# A nanobody against a Nitrospirota acylphosphatase

An arginine projects from a helix of this Nitrospirota acylphosphatase, beside a strand whose backbone is available for pairing. Together they formed the site addressed by a 122-residue nanobody. All structures and binding effects described here were inferred by computation, not observed.

Target sequence: MPQIESIHIYVSGKVQGVGYRDFTQRRAADLQLKGYARNLADGRVEIEVEGERAKIEELVQSLRQGPPRSKVTAVDISWGPSSNRFHAFSIRS

Starting nanobody: QVQLQESGGGLVQPGGSLRLSCSASGSTLGIIATGWYRQALGKQRELVANIDSGGKIKYIDSVKGRFTISRDNAKNMVYLQMNSLKPEDTAVYFCNAIQRHRDNPFRITDYWGQGTQVTVSS

Folding the sequences together gives this model.
């Protein structure tokens, strides 16, 4: 059975106002990952994701690139145990 | 925070050489690996070469024997010597650093530079 893991992610750079949260939601949905993405007041995008580790790693690869108008300068990742609390991938404000 | 800055990109003919440089500044304690990635137009960013804190080096197969990564820890510099360049090496090249945090070993931060364009054309 696949192991369900959790990751908490902060993305820095030119990442707000460039479609980053929509990009993340579409990729996460394609990978059957659950969680959320939201903009932070300091200019970062916060993402929390639960799912199969291999699928999470695919998402992270996409996040390093981001959508075409983005410029990612840092991806801060913290792995942890899954709480299994998300039912879809949503955009939060 | 770690800031990375690349230099040394440019236009070069097939068979030519370029040397890329990356300087790291800021809070560099805990960096466990540095390296180079590249992104060709319309493609995903891919590893080119990596060197870890113990000096272990990895290259992708397509650059072995042509590219050499090296490091000067005293200057916080990482270099990529690129020889025998081919049109397929055309890409934006990004310096990368991976930092492990002493107070939370489950926290890893990837840092990226702005990128430097390498164009190989006749």
């Amino acid at each position: 059975m696949p192991q369900i893991e959790s990751i908490h992610i902060y993305v820095s750079g030119k990442v707000q106002g460039v479609g980053y949260r929509d990009f993340t939601q579409r990729r996460a949905a394609d990978l059957q990952l659950k969680g959320y993405a939201r903009n932070l007041a300091d200019g970062r995008v916060e993402i929390e994701v639960e799912g199969e580790r291999a699928k999470i790693e695919e998402l992270v690869q996409s996040l390093r690139q981001g959508p075409p108008r983005s410029k990612v300068t840092a991806v801060d990742i913290s792995w942890g145990p899954s709480s299994n609390r998300f039912h879809a991938f949503s955009i939060r404000s | 925070q770690v800031q990375l800055q690349e230099s040394g990109g440019g236009l070069v003919q097939p068979g030519g050489s370029l040397r890329l440089s990356c300087s790291a500044s800021g809070s560099t304690l805990g960096i466990i690996a540095t390296g180079w990635y590249r992104q060709a137009l319309g493609k995903q960013r891919e590893l080119v070469a990596n060197i870890d804190s113990g000096g272990k080096i990895k290259y992708i197969d397509s650059v072995k024997g042509r590219f050499t990564i090296s490091r000067d820890n005293a200057k916080n510099m990482v270099y990529l010597q690129m020889n025998s360049l081919k049109p397929e090496d055309t890409a934006v090249y990004f310096c990368n650093a991976i930092q492990r945090h002493r107070d939370n070993p489950f926290r890893i931060t990837d840092y990226w530079g702005q990128g430097t364009q390498v164009t190989v054309s006749s």

Numbering is sequential along each chain and follows no antibody scheme. Initially, the binder's Phe106, Ile108 and Asp110 in CDR3, and Trp112 in the framework, made backbone hydrogen bonds with the target's Trp79, Ile77, Val75 and Thr73, respectively. The binder's Arg107 and Thr109 met target Asp76, its Tyr111 rested on Ala74, and its Asp110 and Trp112 contacted the helical arginine, Arg64. All mutations were in the binder.

## 1. Asp110Trp

Consider Asp110Trp, which was predicted to improve binding. The salt bridge to target Arg64 gave way to packing against that residue, while the backbone bond to Val75 remained. Binder Trp112 also gained a hydrogen bond to the Arg64 backbone. A broad ring can lie along an arginine side chain, which may have compensated for the lost charge pair. Trp110 was carried forward.

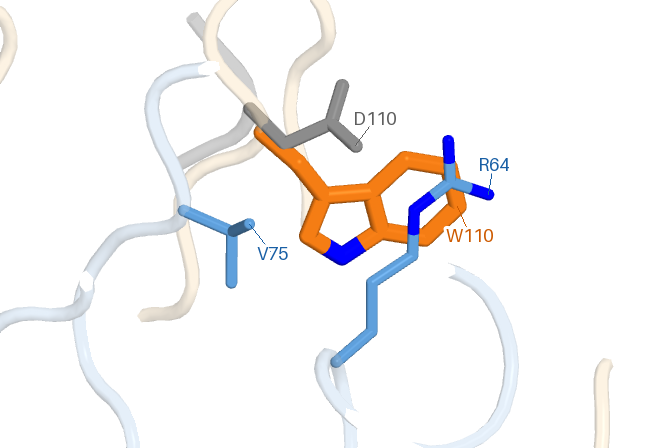
Asp110Trp beside Arg64 and Val75, with the old side chain gray, the new one orange and target residues blue. The close-ups each come from a single predicted structure, whose polar contacts are dashed; the text goes by what most predictions agree on, which may be fewer bonds.

## 2. Arg107Lys and Trp110Gln

For Arg107Lys with Trp110Gln, the computed effect on binding was strongly unfavorable. No reliable pose emerged. Lysine kept the positive charge facing target Asp76 but lacked arginine's forked tip, and glutamine offered Arg64 neither a ring nor a negative charge. Either could have been responsible.

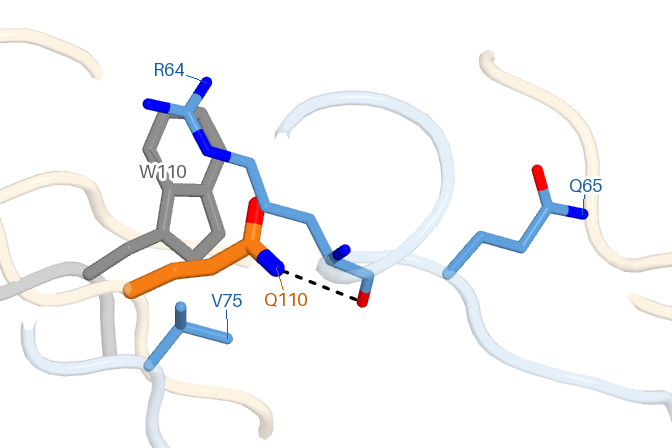
Trp110Gln with target Arg64, Gln65 and Val75.

## 3. Phe106Tyr and Trp110Glu

The variant with Phe106Tyr and Trp110Glu seemed, in the model, to bind far more strongly than the best design so far. Tyr106 kept the backbone bond to target Trp79, and Glu110 restored the salt bridge to Arg64. The binder's framework contacts also changed: Gln39 bonded to target Gln65, Gln44 packed against Gln61, and the Arg45 backbone switched from Gln65 to Gln61. Packing of Ile108 on target Ile77 and the extra Trp112 bond were lost.

Glutamate, being longer than aspartate, may have reached Arg64 while letting the framework settle against the helix, although its share of the gain was not isolated. Both mutations were kept.

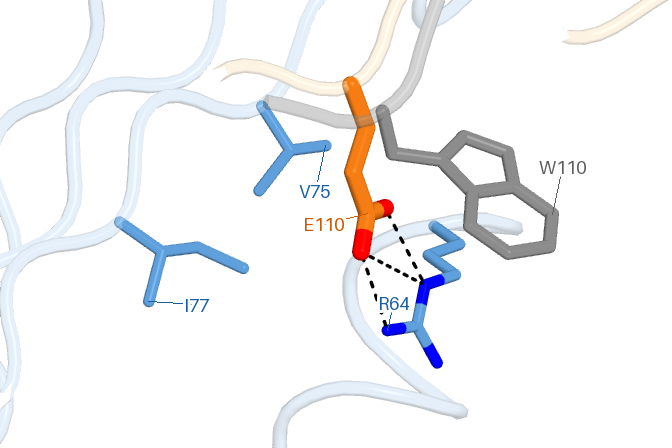
Trp110Glu with target Arg64, Val75 and Ile77.

## 4. Thr109Asp and Glu110Ile

Engineered into the best design so far, Thr109Asp and Glu110Ile greatly loosened predicted binding. The complex could not be modelled with confidence. In the earlier pose, Asp109 would have put a negative charge beside target Asp76, where threonine had made a hydrogen bond, and Ile110 could not have formed a salt bridge with Arg64.

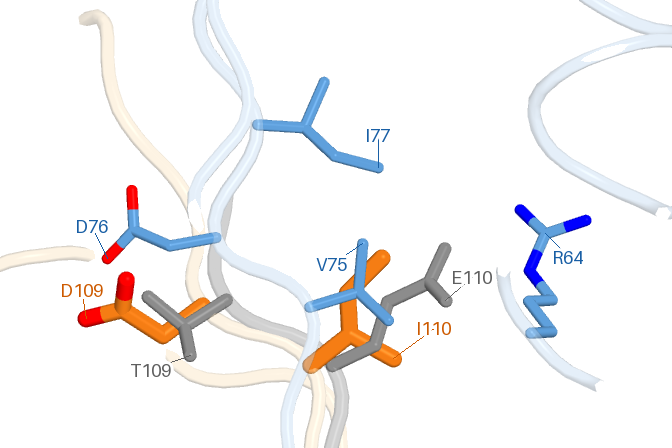
Glu110Ile and Thr109Asp laid onto the earlier pose, near target Arg64, Val75, Asp76 and Ile77.

## 5. Ile108Thr

Ile108Thr tended to worsen computed binding. The backbone bond to target Ile77 survived, but binder Gln44 no longer packed against Gln61. A smaller, more polar side chain may have suited the surroundings of Ile77 less well, although isoleucine had shown no steady packing there in the best design so far.

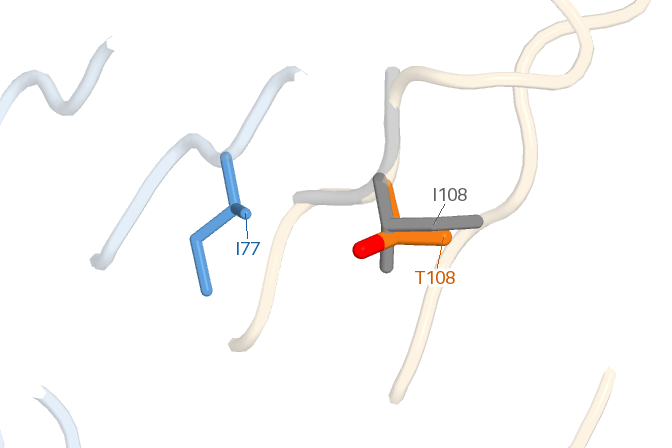
Ile108Thr beside target Ile77.

## 6. Ala33Ile

The predicted effect of Ala33Ile, in CDR1, was unfavorable. Neither side chain held a steady contact with the target, yet binder Gln39, Gln44 and Arg45 lost their contacts with Gln65 and Gln61. The added bulk may have acted indirectly, through the nanobody's own packing.

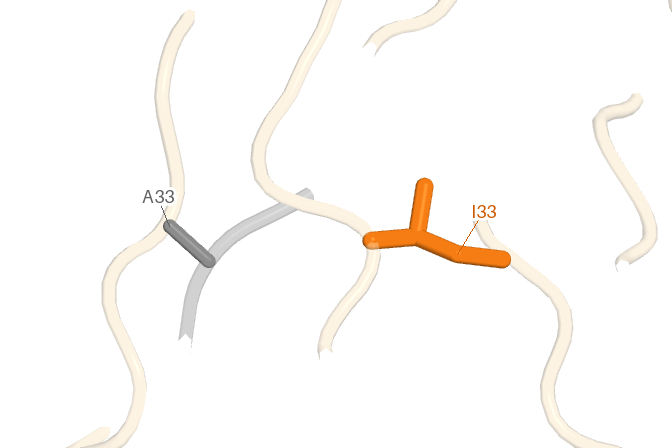
Ala33Ile, with the old binder laid onto the new pose and no target residue near enough to draw.

## 7. Tyr106Phe, Arg107Gly, Thr109Ile and Glu110Leu

With Tyr106Phe, Arg107Gly, Thr109Ile and Glu110Leu, the nanobody appeared in the model to bind less strongly than the best design so far. Gly107 gave up the salt bridge to target Asp76, Ile109 packed on Asp76 without a hydrogen bond, and Leu110 replaced the Arg64 salt bridge with packing on Arg64 and Val75. Contacts with target Gln61 and packing on Thr73 also disappeared.

In return, Phe106 packed on target Trp79, and binder His101 and Asn104 bonded to Asp76 and Ser78, respectively. These gains apparently did not offset the losses.

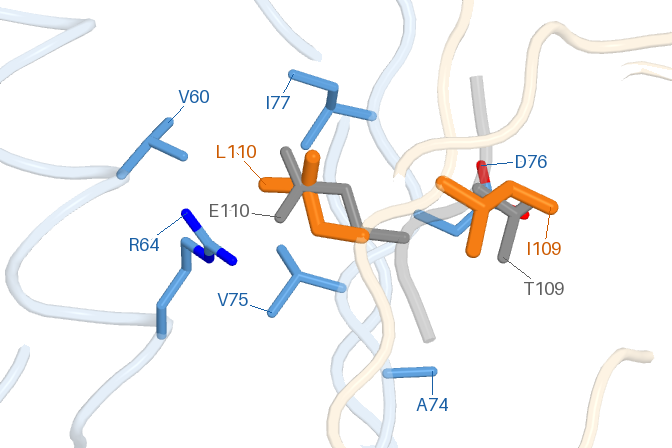
Glu110Leu and Thr109Ile with target Val60, Arg64, Ala74, Val75, Asp76 and Ile77.

## 8. Thr109Tyr and Tyr111Asp

Introducing Thr109Tyr and Tyr111Asp sharply weakened predicted binding. No dependable pose was found. A large ring may have crowded target Asp76 where the compact threonine had fitted, while aspartate removed the aromatic surface that had covered Ala74.

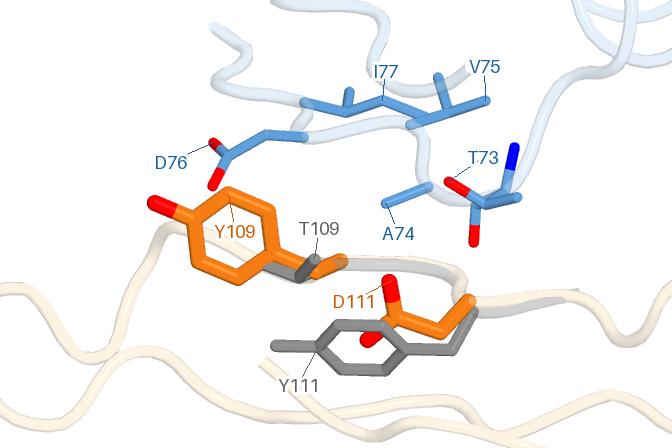
Thr109Tyr and Tyr111Asp laid onto the earlier pose, along target residues Thr73 to Ile77.

## 9. Tyr106Glu, Thr109Ser, Glu110Pro and Tyr111Thr

Consider next Tyr106Glu, Thr109Ser, Glu110Pro and Tyr111Thr, which together were expected to worsen binding greatly. The pose was left uncertain. Proline lacks an amide hydrogen and could have disrupted pairing with target Val75, besides removing the charge facing Arg64. The rings near Trp79 and Ala74 were also gone, so no single cause could be assigned.

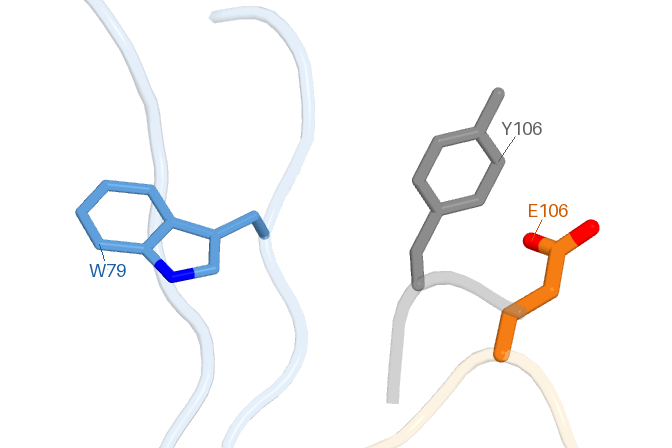
Tyr106Glu laid onto the earlier pose, beside target Trp79.

## 10. Leu29Ser, Arg102Leu, Tyr106Gly and Glu110Asp

The combination of Leu29Ser, Arg102Leu, Tyr106Gly and Glu110Asp had a strongly unfavorable computed effect. It yielded no trustworthy pose. Binder Leu29 and Arg102 had made no steady target contact. Glycine may have made the segment paired with target Trp79 too flexible, and aspartate shortened the reach toward Arg64, though it had formed that salt bridge in the starting design.

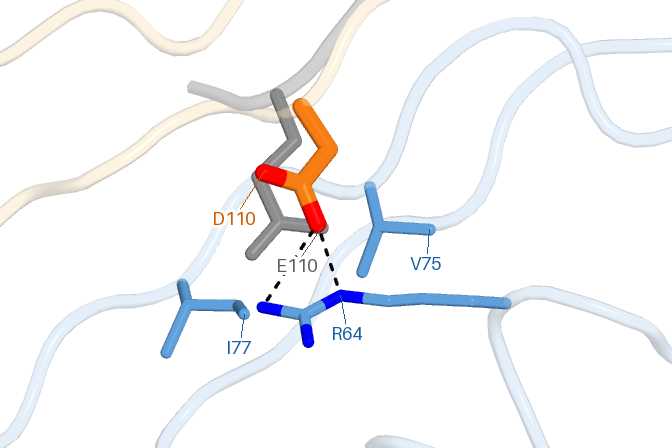
Glu110Asp with target Arg64, Val75 and Ile77.

## 11. Tyr106Met, Arg107Ser, Ile108Arg and Glu110Val

The variant carrying Tyr106Met, Arg107Ser, Ile108Arg and Glu110Val was predicted to bind far less strongly than the best design so far. Its position on the target could not be settled. The mutations removed the charged partners of target Asp76 and Arg64 and placed a positive charge near the nonpolar Ile77, any of which might have contributed.

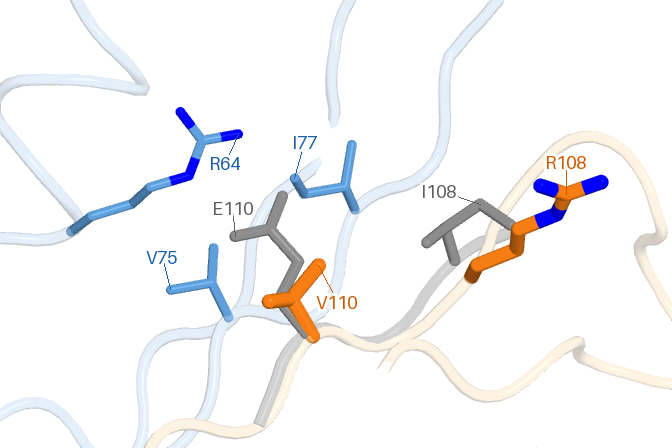
Glu110Val and Ile108Arg laid onto the earlier pose, near target Arg64, Val75 and Ile77.

## 12. Ile108Val and Glu110Ile

Built into the best design so far, Ile108Val and Glu110Ile greatly loosened modelled binding. Both residues kept their backbone bonds, but Ile110 only packed against target Arg64, and the framework contacts with Gln61 and Gln65 were lost. Strand pairing alone was apparently not enough to hold the wider interface.

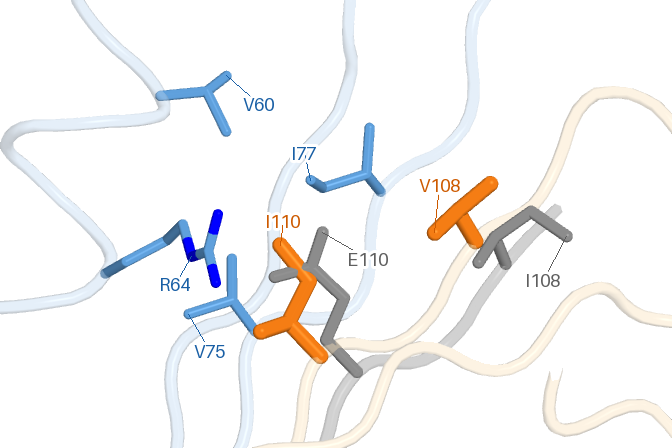
Glu110Ile and Ile108Val with target Val60, Arg64, Val75 and Ile77.

## 13. Leu29Ser, Tyr106Phe, Ile108Ala and Glu110Asp

Together, Leu29Ser, Tyr106Phe, Ile108Ala and Glu110Asp tended to worsen predicted binding severely. Ser29 stayed clear of the target, the mutated CDR3 residues kept their backbone bonds, and Asp110 still formed a salt bridge with Arg64. However, binder Thr109 lost its hydrogen bond to Asp76, and Gln44 its packing on Gln61. Shorter side chains at 108 and 110 may have loosened the fit, but the contacts did not fully explain so large a decline.

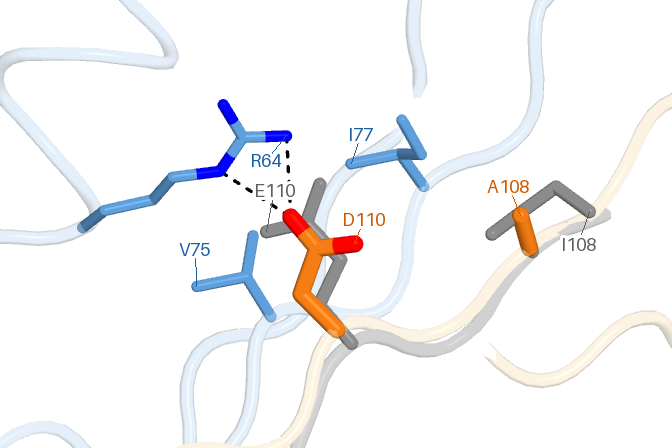
Glu110Asp and Ile108Ala with target Arg64, Val75 and Ile77.

## 14. Gly30Asn, Asn104Asp, Arg107His and Ile108Tyr

For Gly30Asn, Asn104Asp, Arg107His and Ile108Tyr, the computed effect was favorable. Tyr108 added packing on target Ile77 to its backbone bond, and binder Tyr106 now packed on Trp79. His107 exchanged the salt bridge with Asp76 for a hydrogen bond, while Asn30 and Asp104 made no steady target contact. Better aromatic coverage of the strand was a plausible explanation, though no mutation was tested alone. All four were carried forward.

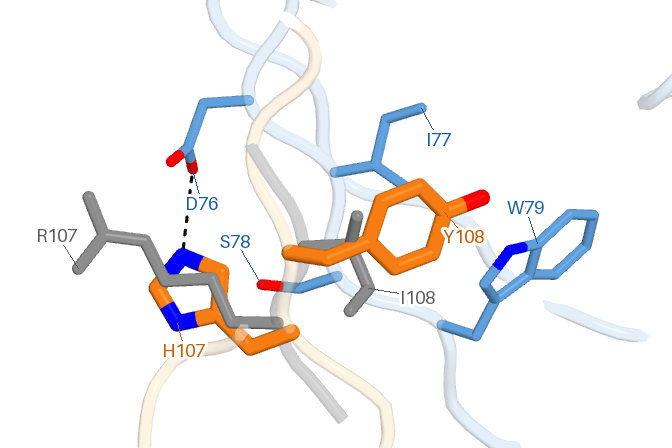
Ile108Tyr and Arg107His with target Asp76, Ile77, Ser78 and Trp79.

## 15. His101Arg and Glu110Ile

It seemed from the model that the His101Arg and Glu110Ile variant bound far less strongly than the best design so far. Where histidine had only grazed target Asp76, Arg101 bonded to Ser78 and the Ile77 backbone. Ile110 kept the packing on Ile77 and lay against Arg64, but the salt bridge was gone. Binder Tyr37 bonded to Arg64 and Arg45 moved to Gln65, while the bonds from Gln39 to Gln65 and from Gln44 and Arg45 to Gln61 broke. The new contacts apparently could not replace the old arrangement.

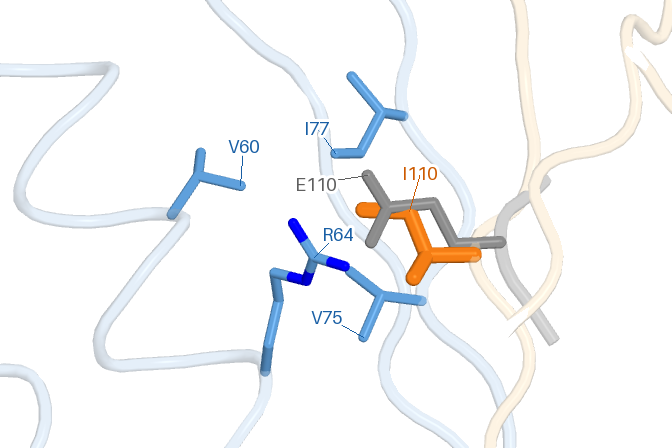
Glu110Ile with target Val60, Arg64, Val75 and Ile77.

## 16. Tyr111His

Engineered into the best design so far, Tyr111His greatly loosened predicted binding. Tyrosine had packed on target Ala74, whereas histidine made no steady contact. The pose shifted, and binder Gln44 and Thr109 lost their hydrogen bonds to Gln61 and Asp76. This single mutation suggested that the larger, less polar ring helped to seat the whole strand.

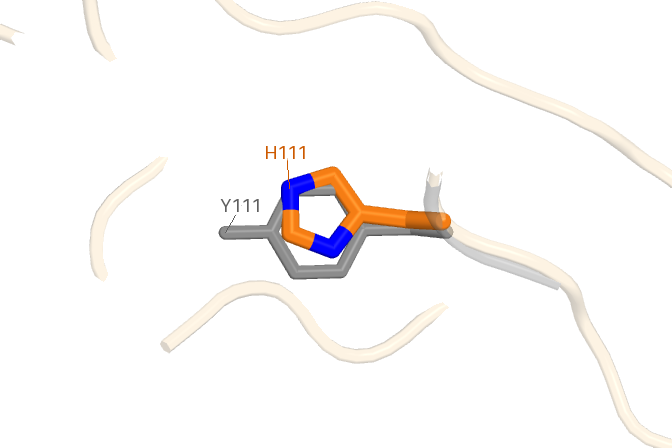
Tyr111His, with the old binder laid onto the new pose and no target residue within drawing range.

## What the predictions favored

The best design overall came from trial 14 and differed from the start by Gly30Asn, Asn104Asp, Phe106Tyr, Arg107His, Ile108Tyr and Asp110Glu. Its interface was modelled with confidence, and its predicted binding was far better than that of the starting nanobody.

Final nanobody: QVQLQESGGGLVQPGGSLRLSCSASGSTLNIIATGWYRQALGKQRELVANIDSGGKIKYIDSVKGRFTISRDNAKNMVYLQMNSLKPEDTAVYFCNAIQRHRDDPYHYTEYWGQGTQVTVSS

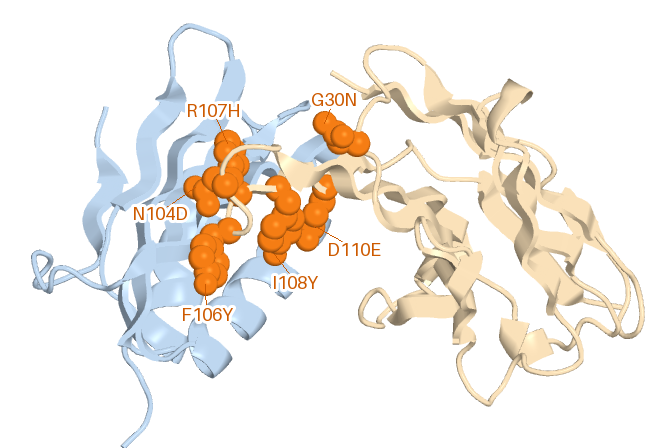
The final complex, with the target pale blue, the binder pale orange and side chains that differ from the start as orange spheres.

The predictions favored a binder whose residues 106 to 112 paired with the target strand from Trp79 to Thr73, with Trp112 packed on Arg64 and Thr73, and with framework Gln39, Gln44 and Arg45 against Gln61 and Gln65 in the helix. Along the strand, they favored tyrosines at binder positions 106, 108 and 111, covering target Trp79, Ile77 and Ala74, and hydrogen-bonding partners for Asp76, namely histidine or arginine at 107 and threonine at 109. Facing Arg64, they favored glutamate at 110. Every variant that replaced it fared worse, though always alongside other mutations, and tryptophan's advantage over aspartate suggested that charge alone was not the explanation.

The clearest changes to avoid, each tested alone, were histidine at 111, threonine at 108 and isoleucine at 33. With less certainty, the predictions also disfavored aliphatic residues or proline at 110, and an acidic or bulky residue at 109.